This is a study in antibody design against the fourth winged-helix domain of elongation factor SelB from a Chloroflexota bacterium. SelB delivers selenocysteine-carrying tRNA to the ribosome.

Target, MRVSDGVAFTTDAYREMAERVSAHIRANGSVTLAEVRDILSTSRKYSQALLEHMDAERITRRVGDARVLRRG
Starting antibody, heavy and light variable domains: VH: QVQLQESGPGLVKPSETLSVTCTVSGGSIDLRKQSYGWIRQPPGKGLEWIGSIGEFGASLYNPSLKSRVTISVDTSKNQFSLKLSSVTAADTAVYYCARGRRVYDDSTGFTDGSFLFHWGQGTLVTVSS VL: DIQMTQSPSTLSASVGDSVTITCRASQSINNELAWYQQKPGKAPKLLIYKASTLQSGVPSRFSGSGSGTEFTLTISSLQPDDFATYYCQQDYGLFSTFGQGTKLEIK

Predicted complex (target, then binder):
Amino acid sequence: MRVSDGVAFTTDAYREMAERVSAHIRANGSVTLAEVRDILSTSRKYSQALLEHMDAERITRRVGDARVLRRG
Amino acid sequence: QVQLQESGPGLVKPSETLSVTCTVSGGSIDLRKQSYGWIRQPPGKGLEWIGSIGEFGASLYNPSLKSRVTISVDTSKNQFSLKLSSVTAADTAVYYCARGRRVYDDSTGFTDGSFLFHWGQGTLVTVSS
Amino acid sequence: DIQMTQSPSTLSASVGDSVTITCRASQSINNELAWYQQKPGKAPKLLIYKASTLQSGVPSRFSGSGSGTEFTLTISSLQPDDFATYYCQQDYGLFSTFGQGTKLEIK
Repeated sequence: MRVSDGVAFTTDAYREMAERVSAHIRANGSVTLAEVRDILSTSRKYSQALLEHMDAERITRRVGDARVLRRG
Repeated sequence: QVQLQESGPGLVKPSETLSVTCTVSGGSIDLRKQSYGWIRQPPGKGLEWIGSIGEFGASLYNPSLKSRVTISVDTSKNQFSLKLSSVTAADTAVYYCARGRRVYDDSTGFTDGSFLFHWGQGTLVTVSS
Repeated sequence: DIQMTQSPSTLSASVGDSVTITCRASQSINNELAWYQQKPGKAPKLLIYKASTLQSGVPSRFSGSGSGTEFTLTISSLQPDDFATYYCQQDYGLFSTFGQGTKLEIK
């Protein structure tokens, strides 16, 4: 379990969610918070927590109101 | 009818780890729809939220406790647990487990937060030499 | 973090009175506030959620109102069973918080 800023996910759940978001970005170029809520059928609260954790893991980065995949 | 029951050690020595388990009956733990939380109350004082586990197994911890807290779920036993490390006398409290859910409304959809519809009876844990 | 401030800390009243307890959030929580009742030695019990929706089985003399940052719990025609401690809670933010509580005592 990773804990960052009071947030943690199970490894299996994180991997599944991160892959679904990453797949969306690969297909569409970016993802918004609203799109993550729809992809995962969840609340703003949990969508924001996921995206911030993916940023901290250097999978994504913020560009304006959206996220894109990080190249490194 | 869903029921929650805490079980814990009663007494824990300073610097050790406090561990409490909540057993859920009358329904299965379903983290997609429900959140499961820990709340404590020092004797004679107010309620303090410790943390919760909810959608996708996401754990959220009170920032003042986050370095010392772990919440976990064992679905095969229908239980969720709290571990609080490096305890002091300030951690003496009644520990409650609770189950919450987000609420749906046709006009606004689901709430962002959960409301705690079910509570355990609480278990006192004393930290003393 | 979202801070919840309850007032008053203690409230004395008689059976038959109407009382109001206030809860203030440090930032908007929309209508995502709950009220709980707790009697000595017992777990808290949910009274009201979404600021104003009465939980099943709770007497209609309990009512809640407010949105944004200011919320009230009103208990009309107090009964002996209503003398207890009341807490508000927000779970709108990432980290949930409770108010400090209001003890309602018999005058």

Residues are numbered sequentially along each chain. Every structure and outcome below is a computational estimate drawn from modelled interfaces; none has been measured.

The site on the target combines a loop (D5 to F9), helix residues M17, R37 and L40, a short turn (S41 to S43) and the helix that follows it (R44 to E52). It offers greasy patches around V7, F9, M17, L40 and Y46, and positive charge at R37, R44 and K45. In the starting model, heavy CDR-H2 covers the loop and the greasy patches, while heavy CDR-H3 and light CDR-L3 meet R44 and K45. Each mutant below is built on the running best, which is at first the starting antibody.

Mutant 1 carries two heavy-chain edits, Y61->L in CDR-H2 and D112->Q in CDR-H3. Does it improve on the start?

Result: Predicted affinity is lower, so the start remains the running best. L61 keeps what Y61 had: contact with target V3 and G6, and a backbone-to-backbone H-bond with G6. The change is at 112, where D112 forms a salt bridge and close contact with target R44, and Q112 only grazes it. A likely reason is that neutral glutamine cannot replace the lost charge attraction.

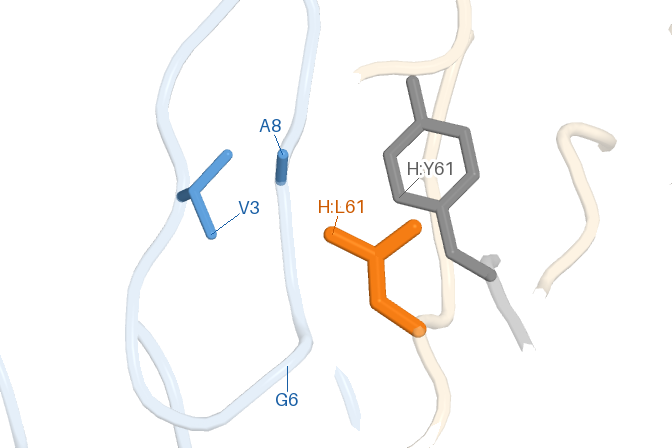
Heavy Y61->L near target V3, G6 and A8, with the old side chain gray, the new one orange and the target blue. Only one of the repeated predictions is pictured each time, with dashes for its possible hydrogen bonds; the text counts only contacts that most of the models share.

Mutant 2 edits both chains of the start: heavy L60->N in CDR-H2 and light F95->Y in CDR-L3. What happens?

Result: This is a far poorer predicted binder, and the start stays. Heavy L60 lies against target V7 and light F95 against G6; with both edited, the model finds no docking it trusts. Polar asparagine probably suits the greasy V7 surface badly, though the two edits are not separated.

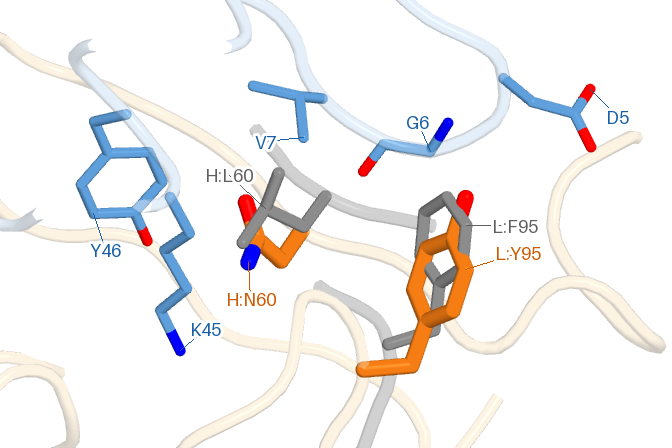
Heavy L60->N and light F95->Y, with target D5, G6, V7, K45 and Y46.

Mutant 3 makes three edits to the start: heavy F56->L in CDR-H2, heavy F110->Q in CDR-H3 and light Y92->W in CDR-L3. Better or worse?

Result: It is a better predicted binder, and all three edits carry forward. L56 keeps F56's contacts with target M17, L40 and T42 and adds F9 and Y46. F110 has no steady contact, whereas Q110 H-bonds to R37. W92 keeps its backbone H-bond to R44 and now also rests its ring system on that residue. The wider contact probably helps, but the share of each edit is unknown.

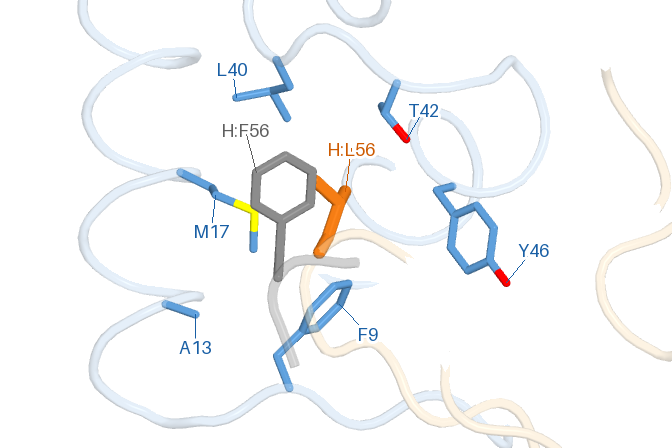
Heavy F56->L among target F9, A13, M17, L40, T42 and Y46.

Mutant 4 returns to the pair from mutant 1, heavy Y61->L and D112->Q, now on the new running best. Does the changed background matter?

Result: Yes; predicted affinity is higher this time, and both edits are kept. L61 again matches Y61, holding G6 by contact and a backbone H-bond. Q112 gives up the salt bridge with target R44 but H-bonds to it and also reaches K45. Light W92 loses its backbone H-bond to R44. Glutamine's polar side chain probably makes up for the missing charge here, as it did not in mutant 1.

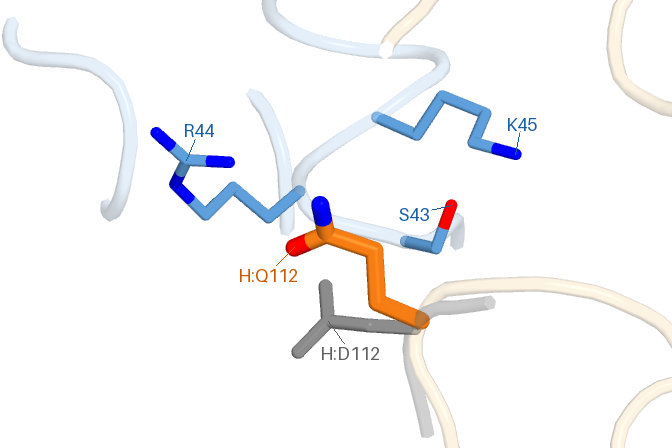
Heavy D112->Q beside target S43, R44 and K45.

Mutant 5 makes three heavy-chain edits: G54->A and L61->Y in CDR-H2, and G113->A in CDR-H3. Can the running best absorb them?

Result: Predicted affinity is far lower, and the running best stands. Before the edits, G54 and G113 only skim target Y46 and K45, while L61 holds G6. Afterwards no dependable docking emerges. The contacts do not say which edit is to blame, and Y61 was tolerated in earlier designs.

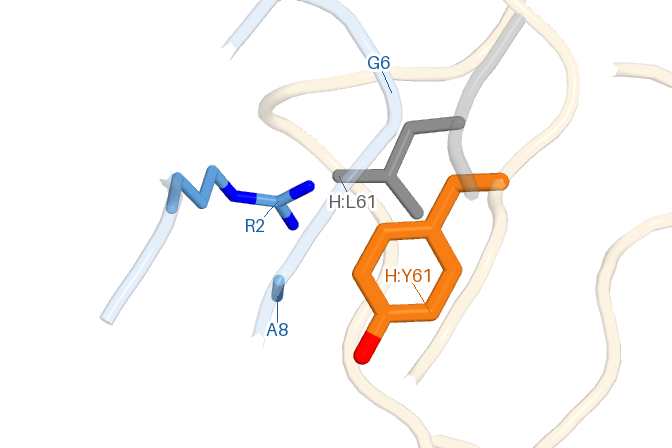
Heavy L61->Y near target R2, G6 and A8.

Mutant 6 combines heavy G54->R and S59->G, both in CDR-H2, with light L94->T in CDR-L3. What is the verdict?

Result: It is a much poorer predicted binder, and nothing carries forward. Light L94 lies against target K45 and A49, and heavy S59 shares a backbone-to-backbone H-bond with A8. The mutant has no reliable docked model. Threonine, smaller and more polar than leucine, may fill the space by A49 less well, but three edits changed together.

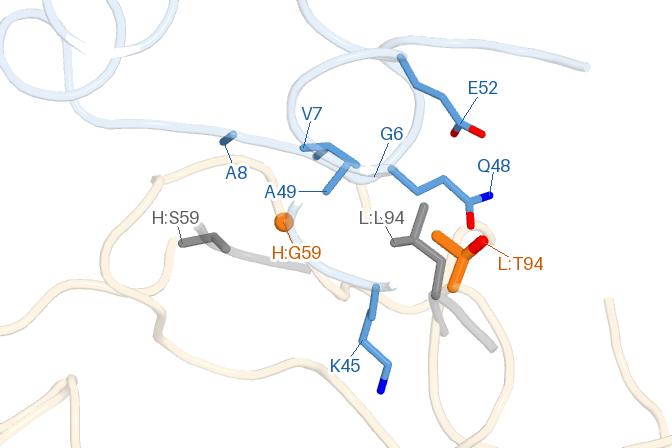
Light L94->T and heavy S59->G laid onto the earlier design's pose, with target G6, V7, A8, K45, Q48, A49 and E52.

Mutant 7 has two heavy-chain edits, S59->V in CDR-H2 and R102->M in CDR-H3. Do greasier side chains help?

Result: Not in this pairing: predicted affinity drops a long way, and the running best is unchanged. V59 keeps the backbone H-bond with target A8 and adds contact there. M102 leaves S43, which R102 touched, for Y46. Meanwhile heavy E55 loses its H-bond to the backbone of S43, L56 loses L40 and L60 loses Y46. These scattered losses in CDR-H2 probably outweigh the gains.

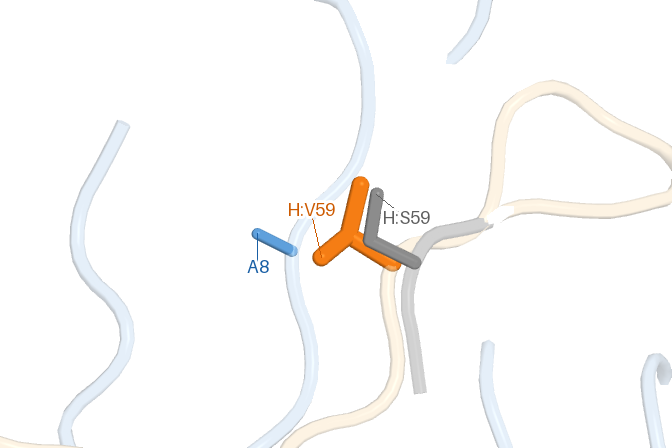
Heavy S59->V beside target A8.

Mutant 8 repeats those two edits, S59->V and R102->M, and adds heavy G57->M in CDR-H2. Does the third edit change the picture?

Result: It does; this mutant is predicted to bind about as well as the running best, which is nonetheless retained. V59 and M102 make the same contacts as in mutant 7, and light G93 loses its backbone H-bond to target K45. M57 merely grazes A8, F9 and T10, so the contacts do not explain the recovery.

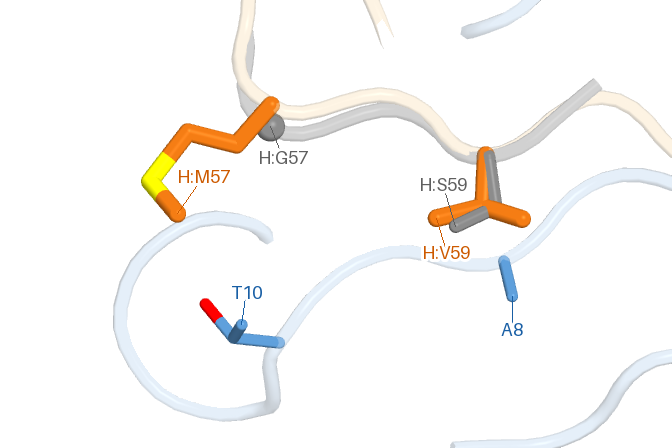
Heavy S59->V and G57->M near target A8 and T10.

Mutant 9 places three edits in CDR-H2: heavy L56->R, S59->A and L61->Y. How does it fare?

Result: Far worse in predicted affinity, so the running best holds. The whole pose shifts. L56 touches target M17, L40, T42 and Y46; R56 keeps only M17 and L40, adds an H-bond to the backbone of L40 and comes near R20. A59 and Y61 retain their backbone H-bonds, but E55 loses its contact with Y46 and its H-bond to the backbone of S43. Placing a positive charge near R20, in a largely greasy pocket, is a plausible cause.

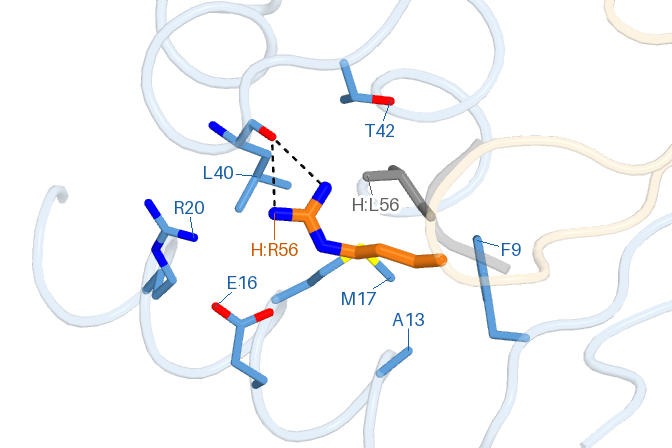
Heavy L56->R among target F9, A13, E16, M17, R20, L40 and T42.

Mutant 10 pairs heavy Y36->W in CDR-H1 with R102->M in CDR-H3. Is methionine at 102 any better in this company?

Result: This is a better predicted binder, and both edits join the running best. Residue 36 has no steady target contact before or after. M102 keeps R102's contact with target S43 and adds Y46, where mutants 7 and 8 lost S43. Heavy T111 gains contact with S43 and a backbone-to-backbone H-bond with R44, which Q110 now touches too. Greasy contact between methionine and Y46 probably contributes; the role of W36 is unresolved.

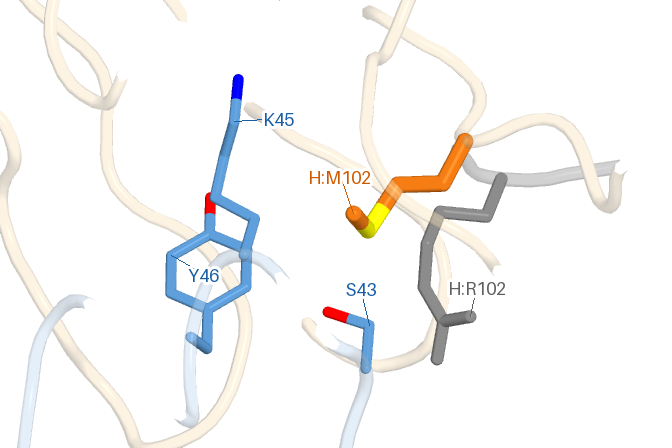
Heavy R102->M beside target S43, K45 and Y46.

Mutant 11 carries heavy G57->M in CDR-H2, heavy G109->E in CDR-H3 and light T53->S in CDR-L2. Does an acid near the positive patch pay off?

Result: Predicted affinity is lower, and the running best stays. E109 only skims target R37 and R44, M57 does little more at A8 and F9, and light 53 has no steady contact either way. E55 loses its H-bond to S43, and M102 and T111 lose contact with that residue. The weakened grip on S43 is the likeliest reason.

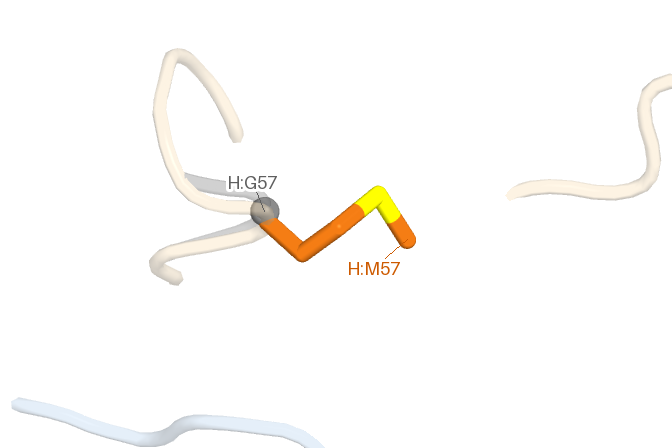
Heavy G57->M, with no target residue close enough to be drawn.

Mutant 12 combines heavy L56->Y and S59->T in CDR-H2 with light F95->S in CDR-L3. What do these polar groups do?

Result: It is a far poorer predicted binder, and none of the edits is kept. L56 fills the pocket of target M17, L40, T42 and Y46, while light F95 covers G6 and V7. The edited interface cannot be modelled with confidence. Small, polar serine probably covers V7 poorly, though the other edits may share the blame.

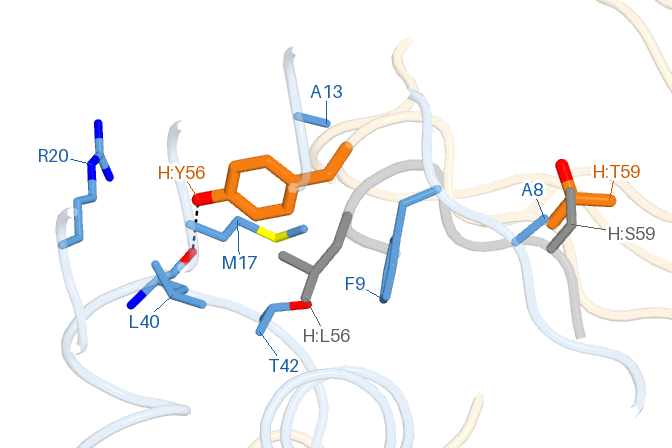
Heavy L56->Y and S59->T, with target A8, F9, A13, M17, R20, L40 and T42.

Mutant 13 tests heavy S59->V again, this time with light T53->S. Does valine now help?

Result: No, it is a poorer predicted binder, and the running best remains. V59 keeps the backbone H-bond with target A8, and light 53 still has no steady contact. K66 gains an H-bond to the backbone of S4, but L60 loses K45 and M102 loses S43. Those losses probably cost more than the new bond returns.

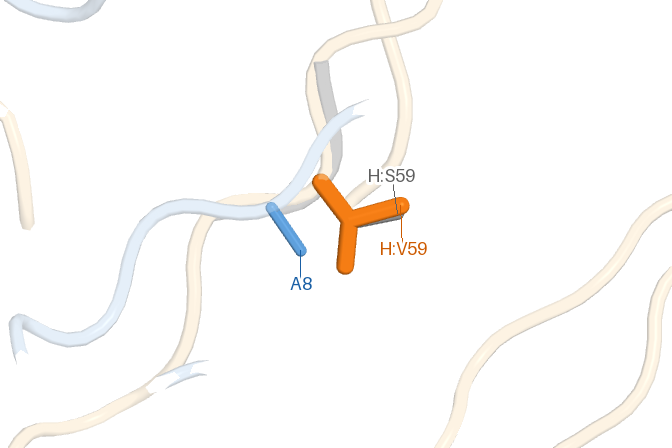
Heavy S59->V beside target A8.

Mutant 14 keeps heavy G57->M and G109->E from mutant 11 but leaves light T53 alone. Was the light-chain edit the problem?

Result: Apparently not the whole of it, since predicted affinity is again lower than the running best, which stands. M57 still only grazes target A8 and F9, and E109 has no steady contact. M102 and T111 lose S43, and Q110 loses R44. As before, the loss of neighboring contacts is the likely cost.

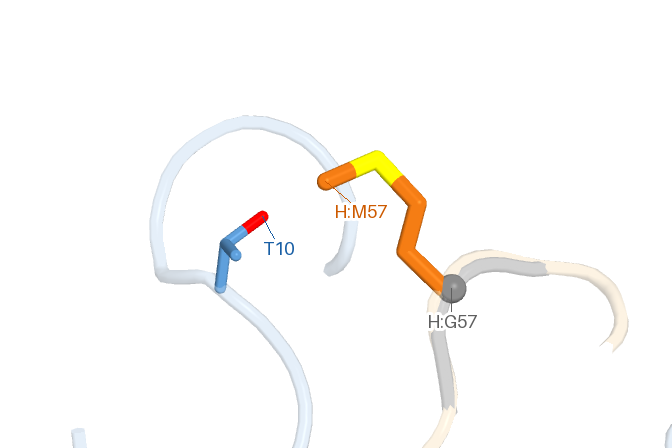
Heavy G57->M near target T10.

Mutant 15 edits heavy E55->I in CDR-H2 and G109->W in CDR-H3. Can greasy bulk serve at these positions?

Result: Predicted affinity falls far below the running best, which is kept. E55 H-bonds to target T42 and S43 and lies against Y46; G109 only brushes R37. With both edited, no trustworthy docking is found. Isoleucine's side chain cannot form H-bonds, which probably matters at T42 and S43, though W109 may also contribute.

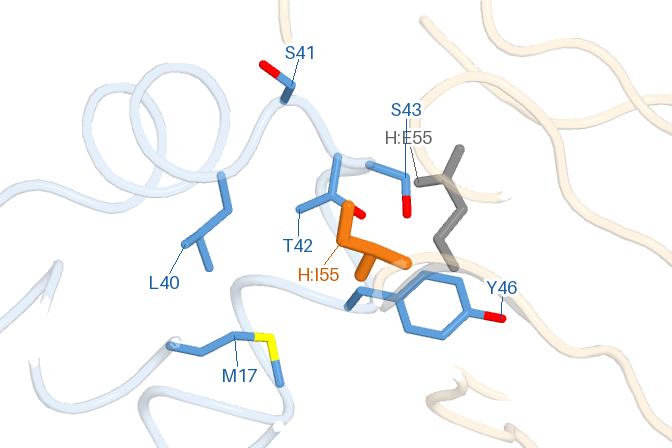
Heavy E55->I among target M17, L40, S41, T42, S43 and Y46.

The overall best is therefore mutant 10, a far better predicted binder than the start. It carries heavy Y36->W, F56->L, Y61->L, R102->M, F110->Q and D112->Q, and light Y92->W.

Final antibody, heavy and light variable domains: VH: QVQLQESGPGLVKPSETLSVTCTVSGGSIDLRKQSWGWIRQPPGKGLEWIGSIGELGASLLNPSLKSRVTISVDTSKNQFSLKLSSVTAADTAVYYCARGRMVYDDSTGQTQGSFLFHWGQGTLVTVSS VL: DIQMTQSPSTLSASVGDSVTITCRASQSINNELAWYQQKPGKAPKLLIYKASTLQSGVPSRFSGSGSGTEFTLTISSLQPDDFATYYCQQDWGLFSTFGQGTKLEIK

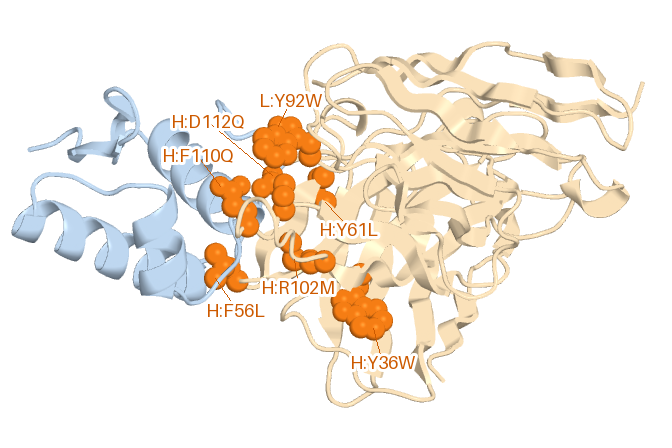
The whole final complex, target pale blue and binder pale orange, with the side chains that differ from the start as orange spheres.

What does this target want from a binder? The predictions favor a greasy, uncharged side chain at heavy 56, where leucine fills the pocket of M17, L40, T42 and Y46; arginine and tyrosine there appear only in mutants that fare far worse. They favor leucine at heavy 60 and at light 94, and phenylalanine at light 95, though every replacement came with other edits. Heavy E55 is best kept for its H-bonds to T42 and S43.

Around R44 and K45, they favor glutamine at heavy 112, but only once the mutant 3 edits are present, and tryptophan at light 92. Light D91, never edited, holds K45 by a salt bridge. Methionine at heavy 102 looks useful when it touches both S43 and Y46.

Heavy 59 and 61 hold A8 and G6 through their backbones. No replacement of S59 brought a gain, while L61 was part of one. The predictions give no support for filling the glycines at heavy 54, 57, 109 or 113, although these were never tested alone. Above all, they favor judging an edit in its background: the same pair lost in mutant 1 and won in mutant 4.